# Mutating a minibinder against a Sphingobacterium PqqD family protein

Target, a PqqD family protein or one domain of it: MRTLRQDLVLRKVGDDYIMVDPGQGMVDLSKVHTLNETAAWLWENLTGKDVTVERVAGLLCERFEVTQERATSDALALIREFEVAGLFEA

Starting binder, 65 residues: MKKKKKEANEANEKNYPPPEIITVDLSEDEEFLKLIEYFLSNEEGIEMLWKIIYYFVKKKLAKLQ

A model of the two together, with the target as the first chain:
Amino acid sequence: MRTLRQDLVLRKVGDDYIMVDPGQGMVDLSKVHTLNETAAWLWENLTGKDVTVERVAGLLCERFEVTQERATSDALALIREFEVAGLFEA
Amino acid sequence: MKKKKKEANEANEKNYPPPEIITVDLSEDEEFLKLIEYFLSNEEGIEMLWKIIYYFVKKKLAKLQ
């Protein structure tokens, strides 16, 4: 029962992506997130879905030639980072 | 003409960019805030706002080294 916030704005800038909370008319500049292309792709493909280690690792294995073991480890790390950054819905 | 085949080589973990996310706080950078306020008053400057944000994010990350 973990879903990503859908109130954030994600934009590609240069080689990376910037994600911000647009707030109620004022962007929260205390929390500006930068994502690489892989993280941004995951964000877009996870929106509206239950976020689990298995789902994230599955997406990585579908897109990249990465081992299941490495994809699982990276999925776990990313989910922890999303949680620390406050990117899940309450 | 058909494409050359010598470039097929994406096939392992060496070409896998692991997902990365980093969060920075720009809310107390006075130079950044002045630039953002200028371009916010000017709707035609919205694309520039994203570039300014990115520039200051990269600047902040370089200092954390």

The binder's Tyr16 to Pro19 loop lies against target helices, its strand from Ile21 to Asp25 pairs with the target strand around His33, and its third helix covers the target's sheet near Val13 and Ile18. Every structure and effect on binding described here is a computed estimate, not a measurement.

Each variant mutates the running best, initially the starting binder. Residues belong to the binder unless labelled as the target's.

## 1. Positions 12 and 32

Per the model, Asn12 to Met with Phe32 to Trp probably lowers affinity, so neither is kept. Loop residue 12 loses a marginal contact with target Glu65, while the larger ring at 32, in the second helix, still meets target Leu29. These contacts leave the decline unexplained.

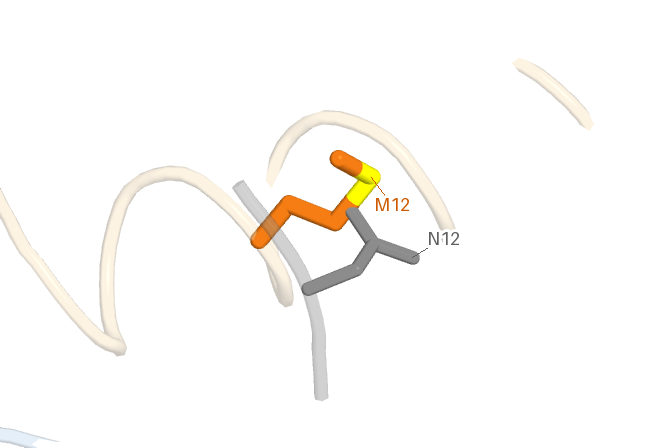
Asn12 to Met, with no target residue near enough to draw; close-ups show old side chains in gray, new ones in orange and target residues in blue. Throughout, dashed lines are the polar contacts of just the one model drawn; the description keeps to bonds found in a majority of the models.

## 2. Positions 25 and 27

The variant with Asp25 to Lys and Ser27 to Gln is predicted to bind less strongly and is dropped. Both positions still touch target Ser30, but loop residue 27 loses its backbone hydrogen bond to target Leu29, which may loosen the end of the paired strand.

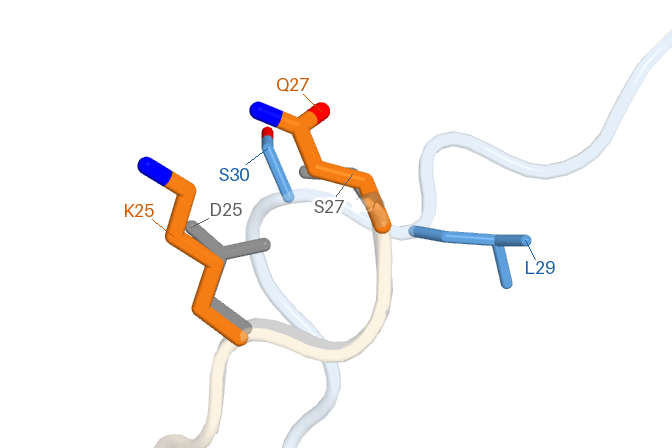
Asp25 to Lys and Ser27 to Gln beside target Leu29 and Ser30.

## 3. Positions 20 and 54

Glu20 to Tyr with Tyr54 to Arg is predicted to be stronger than the running best, and replaces it. Loop residue 20 keeps its backbone bonds to target Asn36. In the third helix, Arg54 turns tyrosine's hydrogen bond with target Asp16 into a salt bridge and also bonds to the backbone of target Val13. Charge pairing plausibly helps, though neither mutation is tested alone.

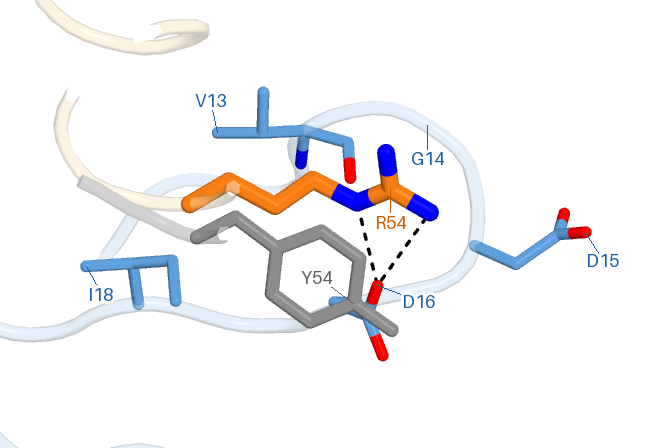
Tyr54 to Arg near target Val13, Asp16 and Ile18.

## 4. Positions 32 and 47

The model suggests that Phe32 to Tyr with Glu47 to Asp boosts affinity, and both are carried forward. Asp47, in the third helix, preserves the salt bridge to target Arg11. Tyrosine's added hydroxyl allows a hydrogen bond to the backbone of target Leu29, whose surroundings rearrange: Ile36 and Leu40 now touch it, Ser27 loses its backbone bond to it, and Leu26 bonds to target Ser30 instead. This closer enclosure may explain the gain.

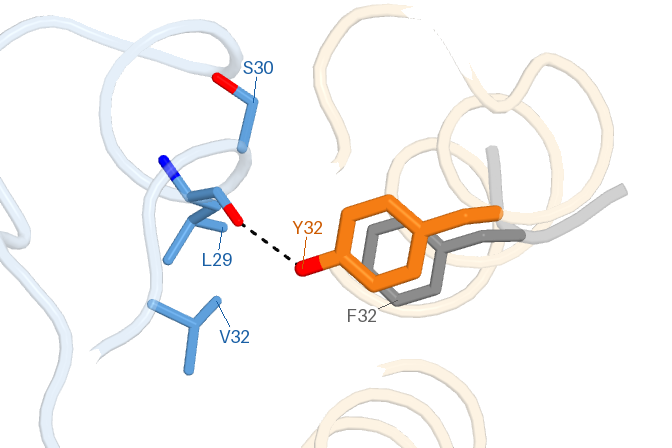
Phe32 to Tyr near target Leu29, Ser30 and Val32.

## 5. Positions 18 and 36

The variant with Pro18 to Ala and Ile36 to Val is expected to bind about as strongly, leaving the running best unchanged. Loop residue 18 bonds to target Asn36 through its backbone, which alanine can also do. The smaller Val36 still reaches target Leu29 and adds target Met26.

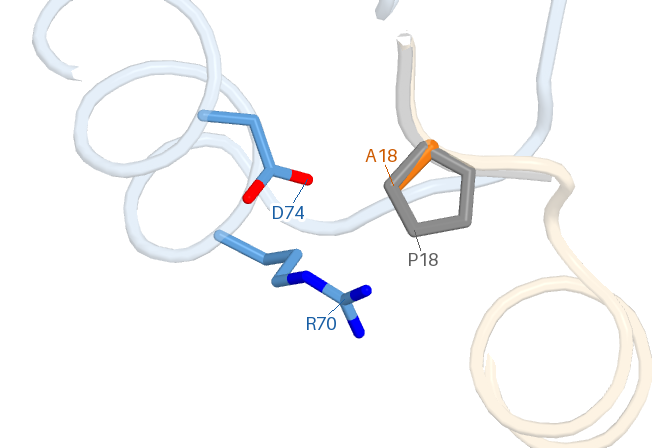
Pro18 to Ala near target Arg70 and Asp74.

## 6. Positions 14 and 21

Lys14 to Arg with Ile21 to Val is predicted to be roughly equivalent to the running best, which stays. Loop position 14 has no lasting target contact either way. Val21 gives up side-chain contact with target His33 and Glu81 but retains the hydrophobic target residues Leu35 and Phe82, apparently enough.

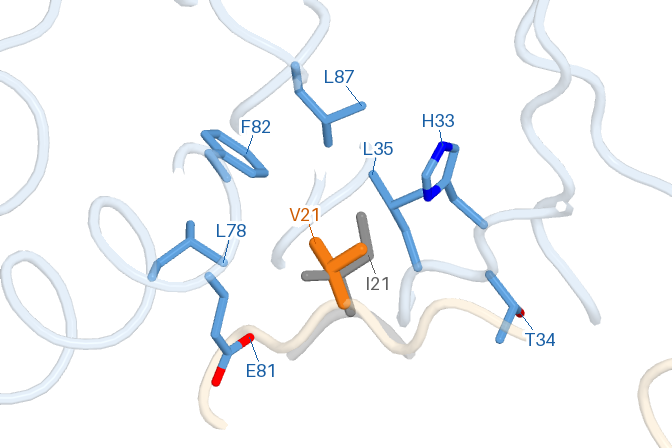
Ile21 to Val among target His33, Leu35, Glu81 and Phe82.

## 7. Positions 26 and 36

In the model, Leu26 to Ser with Ile36 to Phe sharply lowers affinity, and the pair is discarded. The backbone bond at 26 shifts from target Ser30 to Leu29, and Phe36 leaves target Leu29 for target Val27. Tyr32 and Leu40 also lose their hold on that leucine. A smaller polar side chain and a bulkier ring may together disrupt the enclosure.

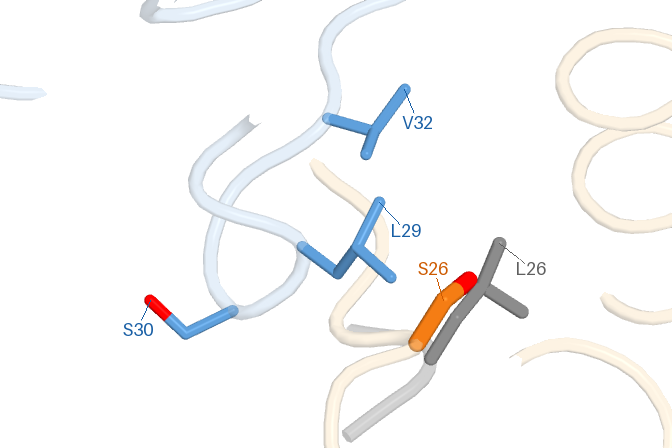
Leu26 to Ser beside target Leu29, Ser30 and Val32.

## 8. Positions 19 and 22

The variant with Pro19 to Gly and Ile22 to Asn is expected to bind about as strongly and is not adopted. Asn22 keeps the strand's backbone pairing with target Thr34. Proline nestles among target Thr38, Ala39, Leu42 and Leu78, whereas glycine only grazes this pocket. The contacts do not explain why that costs so little.

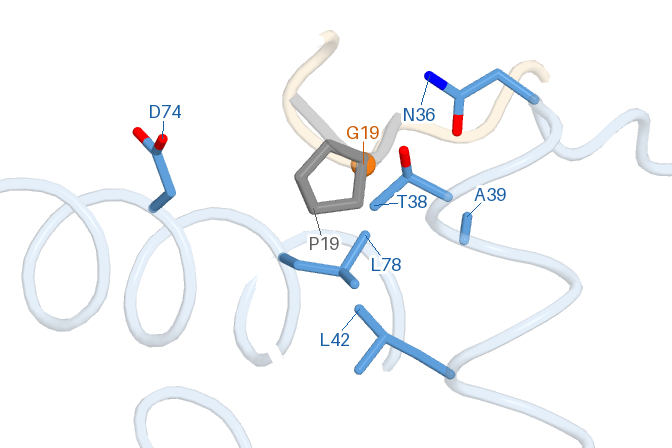
Pro19 to Gly beside target Thr38, Ala39, Leu42 and Leu78.

## 9. Positions 22 and 40

Ile22 to Thr with Leu40 to Asp is computed to be about level with the running best, which stands. Residue 22 again pairs with target Thr34, suggesting that its backbone matters more than its side chain. Asp40 trades target Leu29 for target Met26, so leucine at 40 seems dispensable.

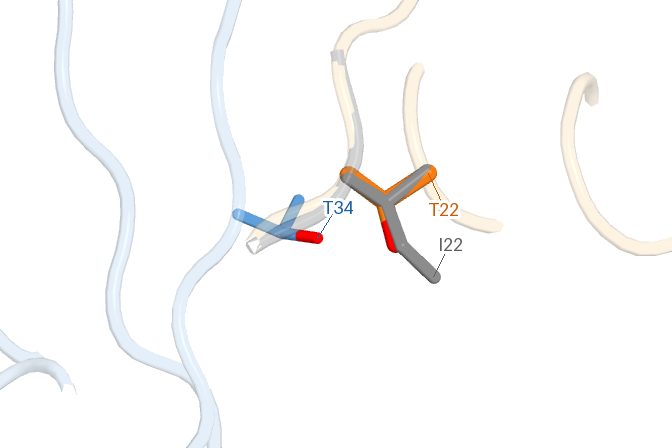
Ile22 to Thr beside target Thr34.

## 10. Positions 36 and 50

Per the model, Ile36 to Thr with Trp50 to Leu probably reduces affinity, so neither is retained. Thr36 still touches target Leu29, though it is more polar. Tryptophan spreads across the target's sheet, while leucine keeps only target Arg11 and Val13, losing Val9, Ile18 and Val20. Reduced hydrophobic coverage is a likely cause.

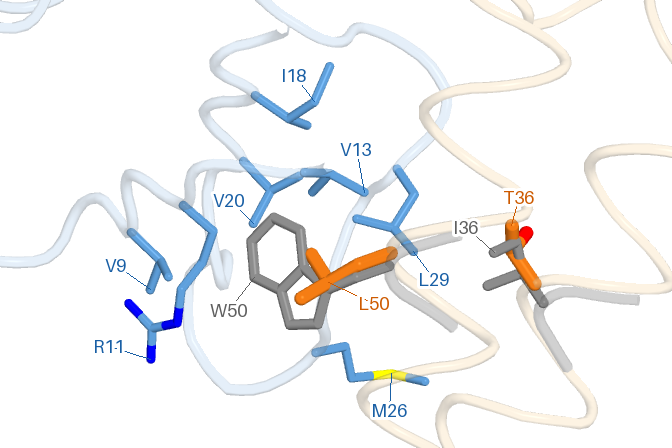
Trp50 to Leu and Ile36 to Thr, with target Val9, Arg11, Val13, Ile18, Val20 and Leu29.

## 11. Positions 13 and 51

The variant with Glu13 to Gln and Lys51 to Leu is predicted to bind more strongly and becomes the running best. Loop residue 13 loses a hydrogen bond to target Thr67 and a salt bridge to target Arg70. Residue 51, in the third helix, only brushes target Val13 before and after. The contacts do not account for the improvement.

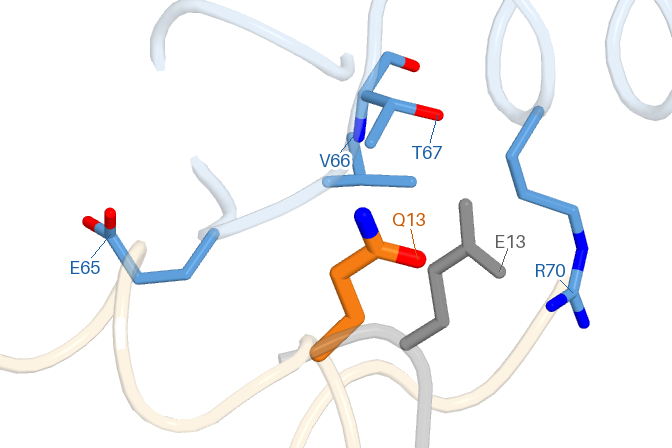
Glu13 to Gln near target Glu65, Thr67 and Arg70.

## 12. Positions 14 and 17

Lys14 to Arg with Pro17 to Asp is predicted to roughly match the running best and is set aside. Arg14 again finds no steady partner. Asp17 loses proline's contact with target Phe64 but keeps the backbone bond to target Thr38, perhaps the more important interaction.

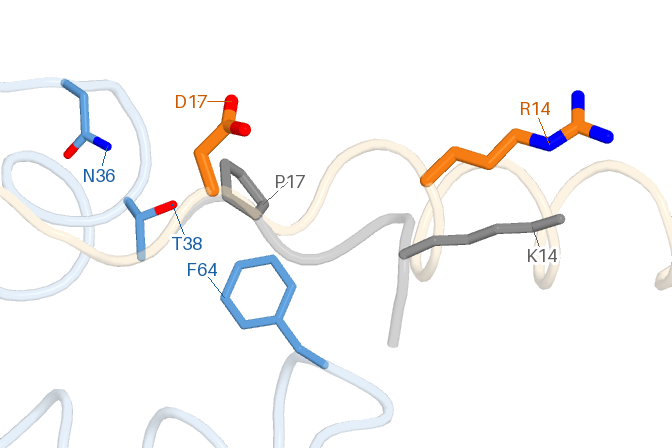
Pro17 to Asp and Lys14 to Arg, with target Asn36, Thr38 and Phe64.

## 13. Positions 14 and 21

On the current background, Lys14 to Arg with Ile21 to Val probably leaves predicted affinity about the same, and the running best holds. As in variant 6, valine retains target Leu35 and Phe82 and the backbone bond to target Glu81.

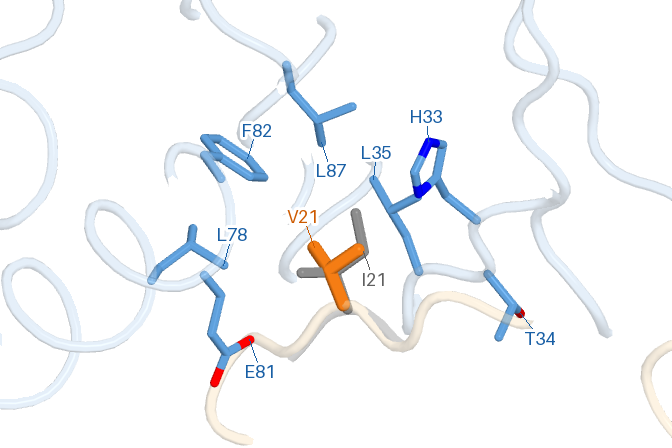
Ile21 to Val beside target Leu35, Glu81 and Phe82.

## 14. Positions 21 and 57

The variant with Ile21 to Leu and Val57 to Pro is predicted to bind far less strongly and is rejected. Leu21 keeps isoleucine's contacts and adds target Leu87. Pro57 keeps target Val32 but loses target Thr34. Along the same helix, Asp47 loses its salt bridge and Trp50 loses target Val9 and Ile18. Proline cannot donate a backbone hydrogen bond, so helix distortion is a plausible cause.

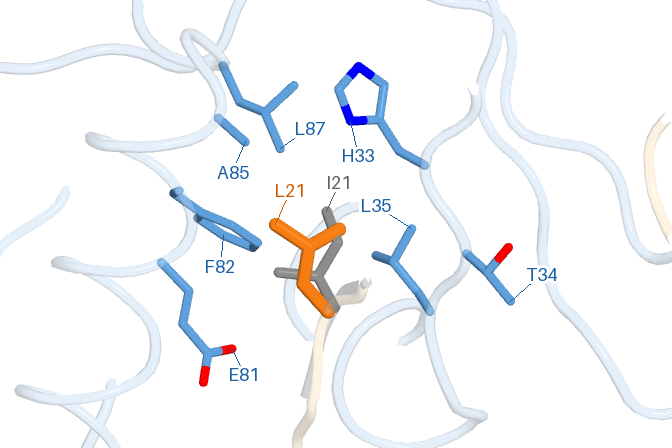
Ile21 to Leu among target His33, Leu35, Phe82 and Leu87.

## 15. Positions 21 and 32

Ile21 to Leu with Tyr32 to Phe is modelled as weaker than the running best, which remains. Leu21 still meets target Leu35 and Phe82. Phe32 lacks the hydroxyl to bond to target Leu29, and Ile36 and Leu40 withdraw from that residue, largely reversing the rearrangement in variant 4. This supports tyrosine, although Leu21 may also contribute to the loss.

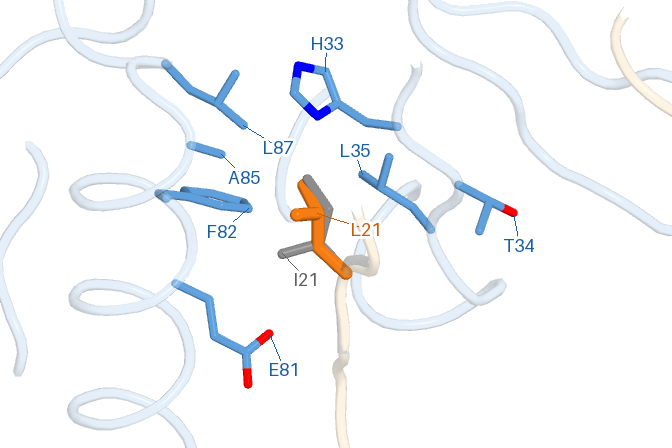
Ile21 to Leu near target His33, Leu35 and Phe82.

## 16. Positions 8 and 26

The model indicates that Ala8 to Tyr with Leu26 to Asn lowers affinity, and both are dropped. Position 8, in the first helix, has no steady target contact. Asn26 keeps the backbone bond to target Ser30, but Leu40 leaves target Leu29, a loss tolerated in variant 9. As with serine, a polar residue at 26 may support the local fold poorly.

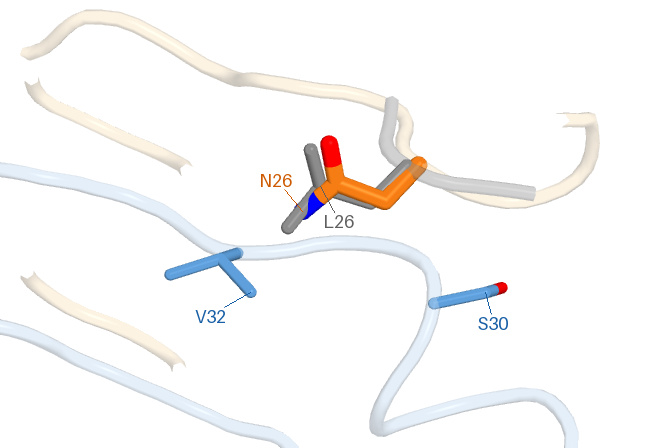
Leu26 to Asn beside target Ser30 and Val32.

## 17. Positions 50 and 54

The variant with Trp50 to Tyr and Arg54 to Tyr is expected to bind much less strongly and is not kept. The smaller ring at 50 no longer reaches target Val9. Tyr54 bonds to target Asp16 but forfeits the salt bridge and the bond to target Val13's backbone, while Lys58 leaves target Asp16. Losses in both packing and charge pairing may be responsible.

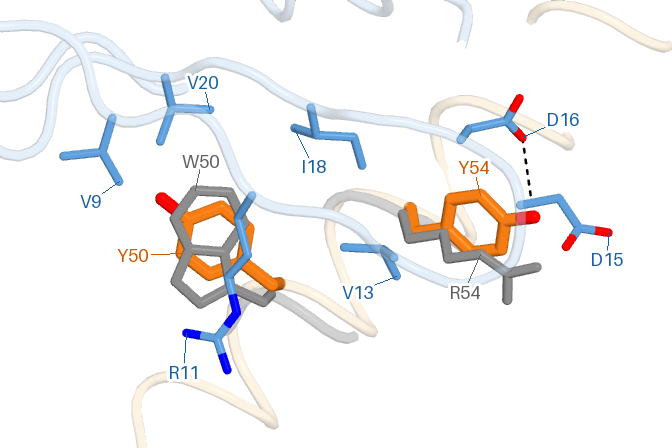
Trp50 to Tyr and Arg54 to Tyr over target Val9, Arg11, Val13, Asp16 and Ile18.

## The final design and the target's preferences

The best design is variant 11: MKKKKKEANEANQKNYPPPYIITVDLSEDEEYLKLIEYFLSNEEGIDMLWLIIRYFVKKKLAKLQ

It carries Gln13, Tyr20, Tyr32, Asp47, Leu51 and Arg54. It is predicted to bind far better than the starting binder, with a confidently modelled interface.

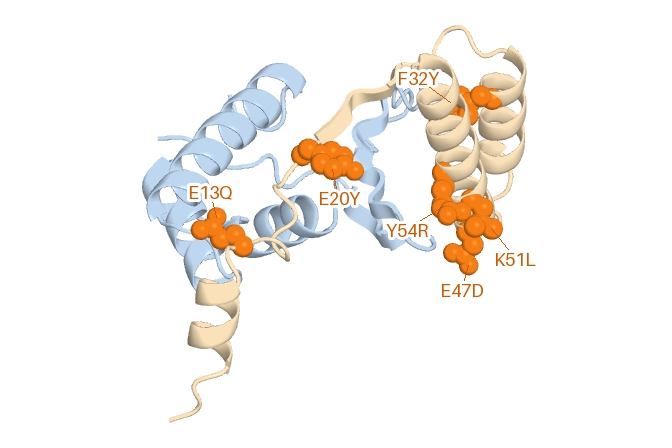
The final complex, with the target pale blue, the binder pale orange and side chains that differ from the start as orange spheres.

Because mutations come in pairs, individual preferences are inferences. The predictions favor an intact third helix, with tryptophan at 50 over the target's hydrophobic sheet, an acid at 47 facing target Arg11, arginine at 54 facing target Asp16, and valine at 57. Around target Leu29, they favor tyrosine at 32, leucine at 26 and isoleucine or valine at 36.

The strand pairs through its backbone, tolerating polar residues at 22, with isoleucine or valine at 21 against target Leu35 and Phe82. Tyr16 lies against target Phe64 and bonds to target Asp74 but is never varied, while the neighboring prolines each tolerate the replacement tried.

The predictions argue against proline at 57, smaller side chains at 50, polar residues at 26 and a bulky ring at 36.